Mutational analysis of a minibinder directed against RsfS

The target was the bacterial ribosomal silencing factor RsfS.

Target sequence: MKRSHGKQGETKKVKEISALEKALLCAQVAAAHKAEDPTIYQVDEIITYTDYVVICAGRSTRHVQGITGYIEEALVQRRVKPMGVEGLTEGHWVLLDFNDVIVHVFYQPMRAFYDLEGLWFEARQIEFPETGGAD

Starting binder sequence: SNEEKLRRVEPLIEYLKDLIEELENNPGFSPGILEYVKKLLEAMKDYYEKVKRKVEEERRERQ

Predicted complex (target, then binder):
């Protein structure tokens, strides 16, 4: 049951969400759970493995673990399961692999220490509502 | 500054190298994430070289 590029036949089925919709959901859930500065980069022309990268940070390793869990829950409710999760036990730098979206959840001091986002400064950033109306 | 960027990128490159080694030595990790991190490392090395060239240019022009 693959997504279609769709056009017709959106009658009874639950539609599979797009890569952009996955990235937006990840960032909005992170924001709703007090993650610091969730940011979406469109990277499909830079790194061929994925289409979007979402980066955010937690204030503690436990907060990082919590943010990761909430993101996973939200995506599972949309029938999107992660293909892999690394770094969750330590909570220093978690990588979530949703295939067309990769999520980085940093412990805040590590994000501040490295210049990872310098690689992506020229990438398109995707704007999303910060209000997150989902209180 | 470009020199400060080098100082921050250098330890990140080392971290990514160590992470790749760790993932390769523990095959229970996700193969997709390993592939992603390898591509990220290569992109970061290219970025490092670009910044390094800018630093070298700035040194020639000013020193």
């Amino acid at each position: 049951m693959k997504r279609s590029h769709g056009k017709q036949g959106e009658t009874k089925k639950v539609k599979e969400i797009s890569a952009l919709e996955k990235a937006l959901l990840c960032a909005q859930v992170a924001a709703a759970h007090k993650a610091e500065d969730p940011t979406i980069y469109q990277v499909d022309e830079i790194i061929t493995y994925t289409d979007y990268v979402v980066i955010c940070a937690g204030r503690s390793t436990r907060h990082v673990q919590g943010i990761t869990g909430y993101i996973e829950e939200a995506l599972v409710q949309r029938r999107v399961k992660p293909m892999g999760v690394e770094g969750l036990t330590e909570g220093h730098w978690v990588l979530l692999d949703f295939n067309d979206v990769i999520v980085h959840v940093f412990y805040q001091p590590m994000r501040a220490f490295y210049d990872l986002e310098g690689l992506w400064f020229e990438a398109r950033q995707i704007e999303f509502p910060e209000t997150g109306g989902a209180d | 500054s470009n020199e400060e960027k080098l100082r921050r990128v250098e330890p990140l490159i080392e971290y990514l190298k160590d992470l790749i080694e760790e993932l390769e030595n523990n095959p229970g990790f996700s193969p997709g994430i390993l592939e992603y991190v390898k591509k990220l490392l290569e992109a970061m090395k290219d970025y490092y070289e670009k910044v390094k060239r800018k630093v070298e240019e700035e040194r020639r022009e000013r020193q």

All structures and changes in binding described here were predicted by a computational model rather than measured.

Engineered into the starting design, the mutations L12F, L16T and E35D were predicted to loosen binding greatly. In the binder's first helix, Leu12 had rested against the target's Trp93, Tyr114 and Leu116, while Leu16 only grazed Trp93. In the second, Glu35 had lain against the target's Tyr49. The mutant could not be placed reliably. A rigid phenylalanine ring may have crowded the hydrophobic site, but the other mutations could also have been responsible.

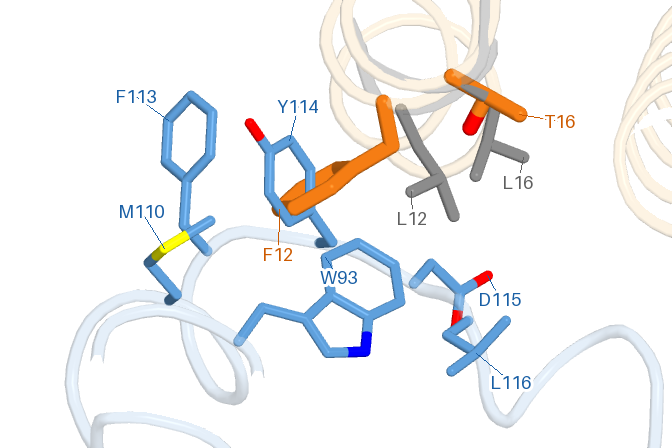
L12F and L16T, superimposed on the earlier pose, near the target's Trp93, Tyr114 and Leu116, with old side chains gray, new ones orange and target residues blue. Each close-up shows one of several predicted models, with close polar atoms joined by dashes; the discussion ignores those that don't recur across predictions.

With L16M alone, predicted binding deteriorated sharply versus the incumbent, still the starting design. The longer methionine made fuller contact with the target's Trp93, and the binder's Leu40 reached the target's Leu119. However, the binder lost hydrogen bonds from Arg8 to the target's Phe113 backbone and from Tyr47 to the target's Asp115, against which binder Val9 also ceased to rest. The local gain may have come at the cost of seating the helices less well.

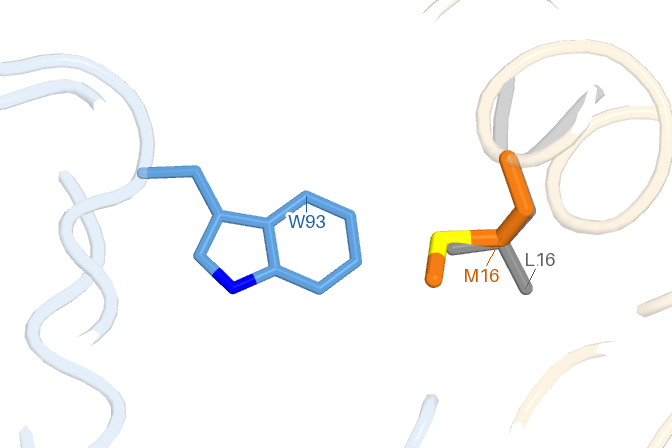
L16M beside the target's Trp93.

The modelled interface after L12V, F29T and A43I was far less stable, and no dependable pose emerged. Valine shortened the binder side chain that had spanned the target's Trp93, Tyr114 and Leu116, while isoleucine added bulk where binder Ala43, in the second helix, had met the target's Leu119. Either could have spoiled the fit, although neither was separated from the change at Phe29, in the binder's loop.

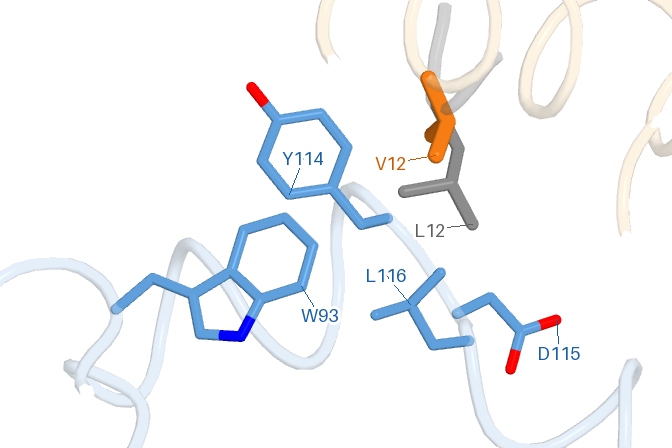
L12V with the target's Trp93, Tyr114, Asp115 and Leu116.

Introduced into the incumbent, P11D was predicted to weaken binding severely. The binder's Pro11, in the first helix, had lain against the target's Phe113 and Tyr114, whereas the mutant had no trustworthy placement. Aspartate is costly to strip of water, and these aromatic rings probably offered its charge little compensation.

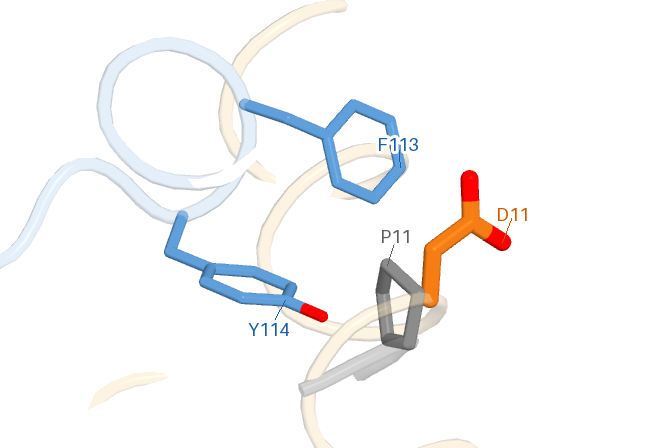
P11D beside the target's Phe113 and Tyr114.

With L40I, computed binding fell far below that of the incumbent. From the binder's second helix, Leu40 had contacted the target's Leu116 and Trp120, and its replacement left the pose uncertain. Isoleucine has the same size but branches closer to the backbone, which suggested that shape mattered here as well as hydrophobicity.

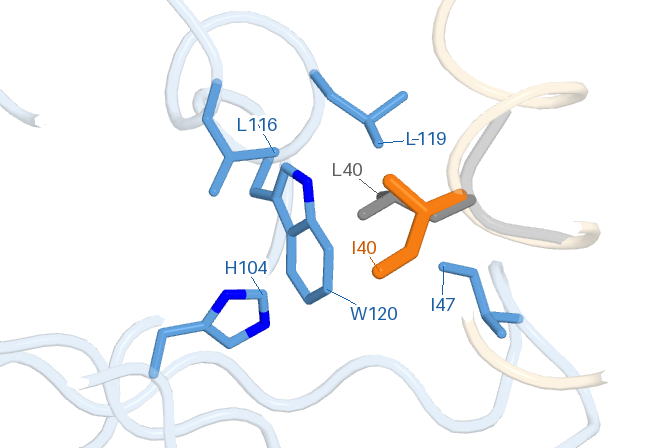
L40I, superimposed on the earlier pose, near the target's Leu116, Leu119 and Trp120.

The interface after F29A was predicted to be more stable, and this mutant became the incumbent. Both phenylalanine and alanine at this position in the binder's loop only brushed the target's Glu86, so the contacts did not explain the gain. Removing a large, little-used hydrophobic group may have let the loop settle more favorably.

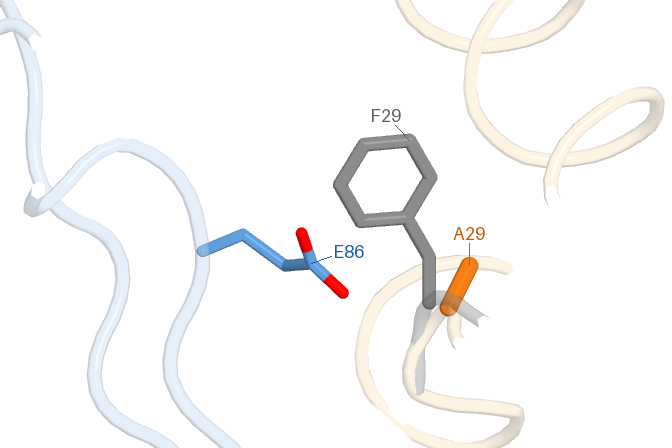
F29A beside the target's Glu86.

Built into the new incumbent, R8F, L16T and A43E were predicted to loosen binding drastically, leaving no reliable pose. The binder's Arg8, in the first helix, had hydrogen-bonded to the backbone of the target's Ala112, which a phenylalanine side chain cannot do. Glutamate brought a charge to a position facing the target's nonpolar Leu119, and threonine made binder position 16 more polar. The individual costs could not be distinguished.

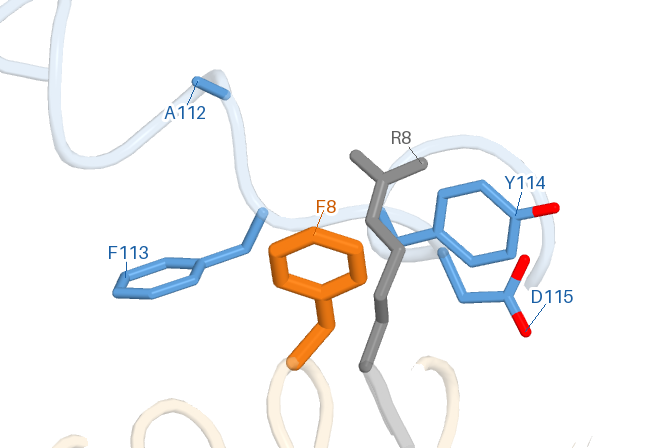
R8F with the target's Ala112, Phe113, Tyr114 and Asp115.

With Y15F, M44F and K52L, predicted binding declined steeply. In the binder's first helix, Phe15 kept the tyrosine's contacts with the target's Trp93 and Tyr114 but lost Met110. In the second, Phe44 added the target's Leu116 to an existing contact with Leu119, while position 52 made no lasting contact in either form. Elsewhere, binder Arg8 and Lys39 lost hydrogen bonds to the target's Ala112 and Thr48, respectively, and binder Leu12 left the target's Trp93. The ring at position 44 might have displaced the helices, but it was not tested alone.

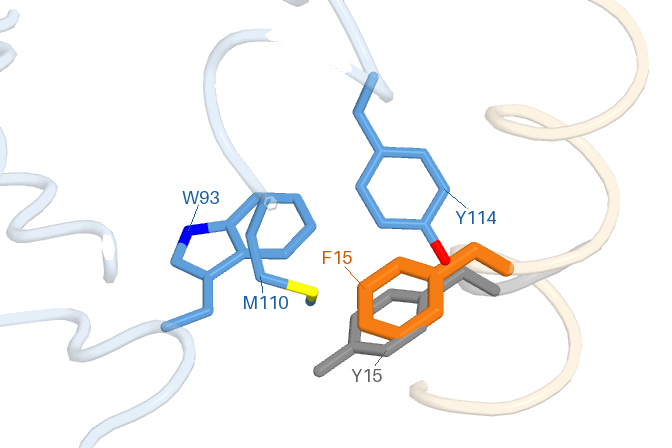
Y15F with the target's Trp93, Met110 and Tyr114.

The computed interface after R8E, P11R, A29G and Y47E was much less stable, and the binder adopted a different pose. Its Glu8 lay close to the target's Glu122, a likely repulsion, while its Arg11 and Gly29 had no consistent target contacts. In the binder's second helix, Tyr47 had covered the target's Gly118 and Leu119, but Glu47 merely skimmed the target's Ile46, Ile47 and Thr48. Placing charges at formerly nonpolar contacts may have helped to dislodge the binder.

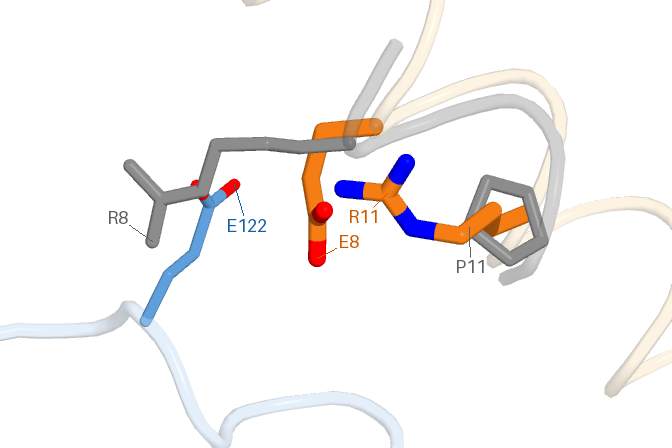
R8E and P11R with the target's Glu122, the old binder being superimposed on the new pose.

Added to the incumbent, P11A, K39Q and K50L were predicted to tighten binding, and all three were carried forward. The binder's Ala11 touched both Phe113 and Tyr114 of the target, where proline had by then touched only Phe113. In the second helix, Lys39 had hydrogen-bonded to the target's Thr48, whereas Gln39 bonded to the backbones of both Thr48 and Tyr49. Binder Leu50, like the lysine before it, made no persistent contact. Binder Tyr36 gained the target's Val53, and binder Leu40 lost the target's Ile47. Alanine generally favors helices, and a glutamine amide can both donate and accept hydrogen bonds, so either could have contributed.

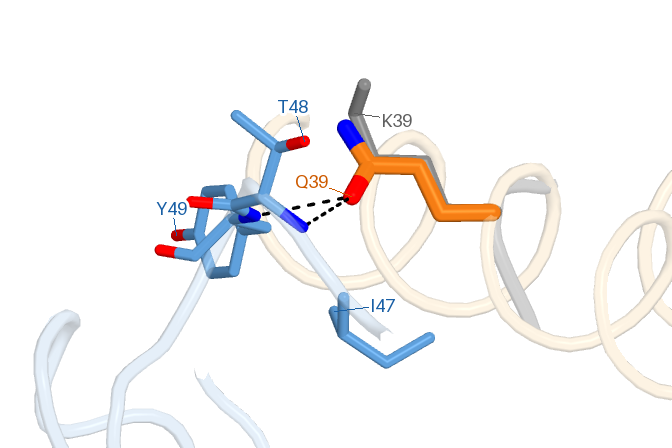
K39Q with the target's Ile47, Thr48 and Tyr49.

With R8Y, L12G, G32V and Q39V, predicted binding deteriorated severely versus the incumbent, and the complex could not be modelled with confidence. Valine could not reproduce the hydrogen bonds from the binder's Gln39, and glycine removed the hydrophobic side chain at position 12. Binder Arg8 and Gly32 had made only glancing contacts, the latter from the second helix to the target's Tyr49 and Asp97, where valine may have lacked room. No single cause was isolated.

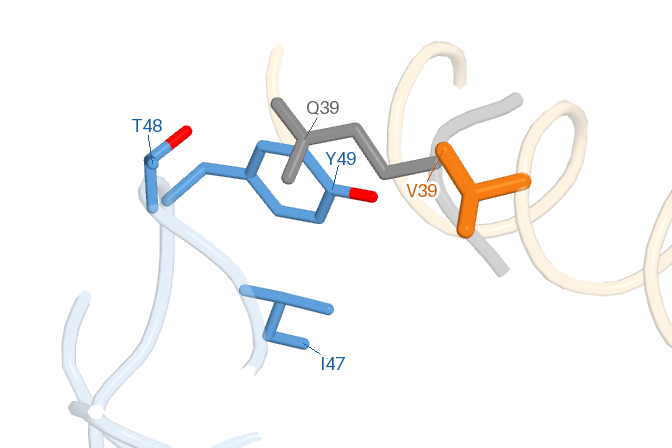
Q39V with the target's Ile47, Thr48 and Tyr49.

The interface after L12I, L16N, L23I and A43V was predicted to be less stable. The binder's Ile12 retained the target's Tyr114 but lost Trp93 and Leu116, and binder Val43 contacted the target's Ile47 instead of Leu119. Asn16 and Ile23, both in the first helix, met the target much as the leucines had, near Trp93 and Glu86, respectively. Binder Tyr15 also lost the target's Met110 and Tyr114, and binder Leu40 lost the target's Leu116. This thinning suggested that a side chain branched near the backbone fitted position 12 poorly, though the evidence was indirect.

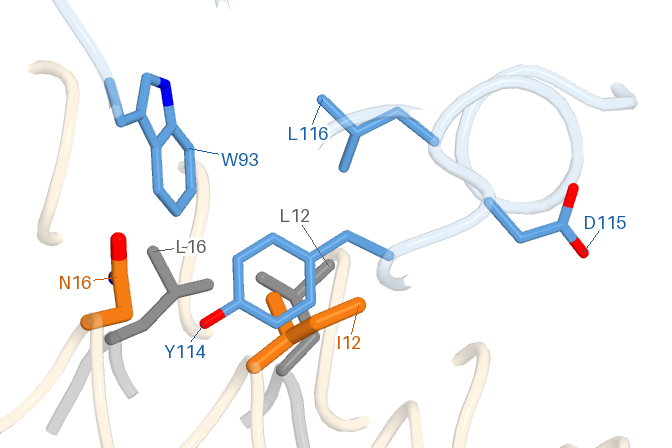
L12I and L16N with the target's Trp93, Tyr114, Asp115 and Leu116.

Engineered into the incumbent, L12A, Y36E and Y47H were predicted to loosen binding greatly, and no credible pose remained. From the binder's second helix, Tyr36 had nestled among the target's Ile47, Tyr49, Thr50, Val53, Ile102 and His104, hydrogen-bonding to the last. Glutamate was probably ill suited to this largely nonpolar pocket. The mutant also shrank Leu12 and replaced binder Tyr47, which had hydrogen-bonded to the target's Asp115, so the loss may have had several sources.

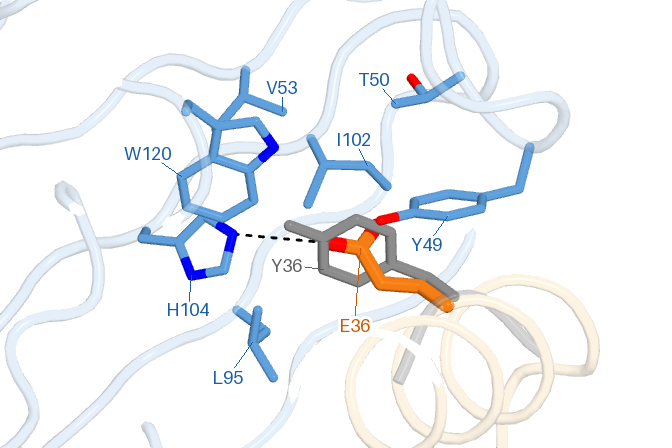
Y36E among the target's Tyr49, Thr50, Val53, Ile102 and His104.

With R8K, predicted binding held roughly steady, and the incumbent was retained. The binder's Arg8 had been only loosely associated with the target, whereas Lys8 hydrogen-bonded to the backbone of the target's Ala112 and leaned on Phe113. Meanwhile, binder Tyr47 exchanged its hydrogen bond to the target's Asp115 for one to the Gly118 backbone. Either long, positively charged side chain appeared acceptable at position 8.

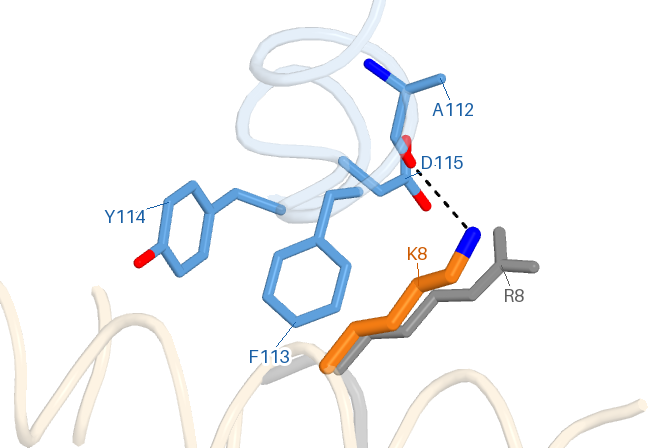
R8K with the target's Ala112, Phe113, Tyr114 and Asp115.

The modelled interface after Y36R was far less stable. The binder's Arg36 formed a salt bridge with the target's Asp97 and hydrogen bonds to the backbones of Tyr49 and Asn99, but gave up the tyrosine's contacts with Ile47, Thr50, Val53 and His104. Binder Ser30 also lost its hold on the target's Glu86, and binder Ile33 parted from the target's Leu95. The new polar interactions apparently could not replace an aromatic ring filling the pocket.

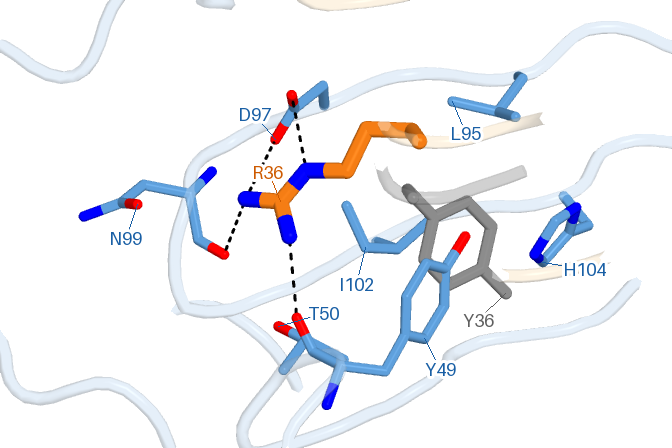
Y36R with the target's Tyr49, Asp97, Asn99, Ile102 and His104.

Introduced into the incumbent, R8K, L12M, A43V and M44A were predicted to tighten binding, and all four were kept. The binder's Lys8 again engaged the target's Ala112 and Phe113. Its Met12 preserved the leucine's contacts and extended to the target's Leu119, as did binder Leu40. Binder Val43 added the target's Ile46 and Ile47 while keeping Leu119, and binder Ala44 relinquished the target's Leu116. Binder Tyr15 and Ser30 lost the target's Met110 and Glu86, respectively. Flexible methionine may have fitted into space freed at position 44, but no mutation could be credited individually: R8K alone had been neutral, and A43V had also appeared in an unfavorable combination.

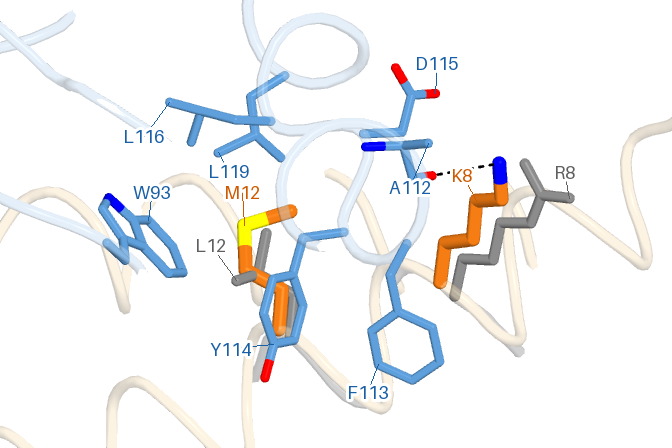
L12M and R8K with the target's Trp93, Ala112, Phe113, Tyr114, Leu116 and Leu119.

This mutant was the best design overall, with a confidently modelled interface and far better predicted binding than the starting design. It carried R8K, P11A, L12M, F29A, K39Q, A43V, M44A and K50L.

Final binder sequence: SNEEKLRKVEAMIEYLKDLIEELENNPGASPGILEYVKQLLEVAKDYYELVKRKVEEERRERQ

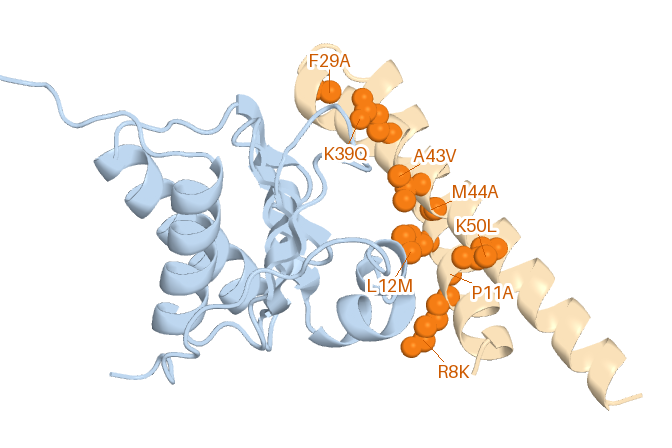
The final complex, with the target pale blue, the binder pale orange and side chains that differ from the start shown as orange spheres.

Taken together, the predictions favored two binder helices presenting closely fitted, mostly hydrophobic side chains. In the second helix, they favored tyrosine at position 36, in the pocket around the target's Ile102 and His104, leucine at 40 against Leu116, Leu119 and Trp120, and glutamine at 39 for the backbone of Thr48 and Tyr49. Valine at 43 and alanine at 44 served together beside the target's Leu119. Binder Ile33, which was never varied, covered the target's strands around Val85 and Leu95, while binder Tyr47 and Leu50 ultimately reached the target's Phe121.

In the first helix, the predictions favored leucine or methionine at 12 and tyrosine at 15 against the target's Trp93 and Tyr114, alanine at 11 against Phe113, and lysine or arginine at 8 near the Ala112 backbone. Alanine was preferred at loop position 29. They disfavored charges at binder positions 11 and 36, isoleucine at 40 and methionine at 16. On evidence from combinations only, they also disfavored other replacements of Leu16, and small, aromatic or β-branched residues at 12.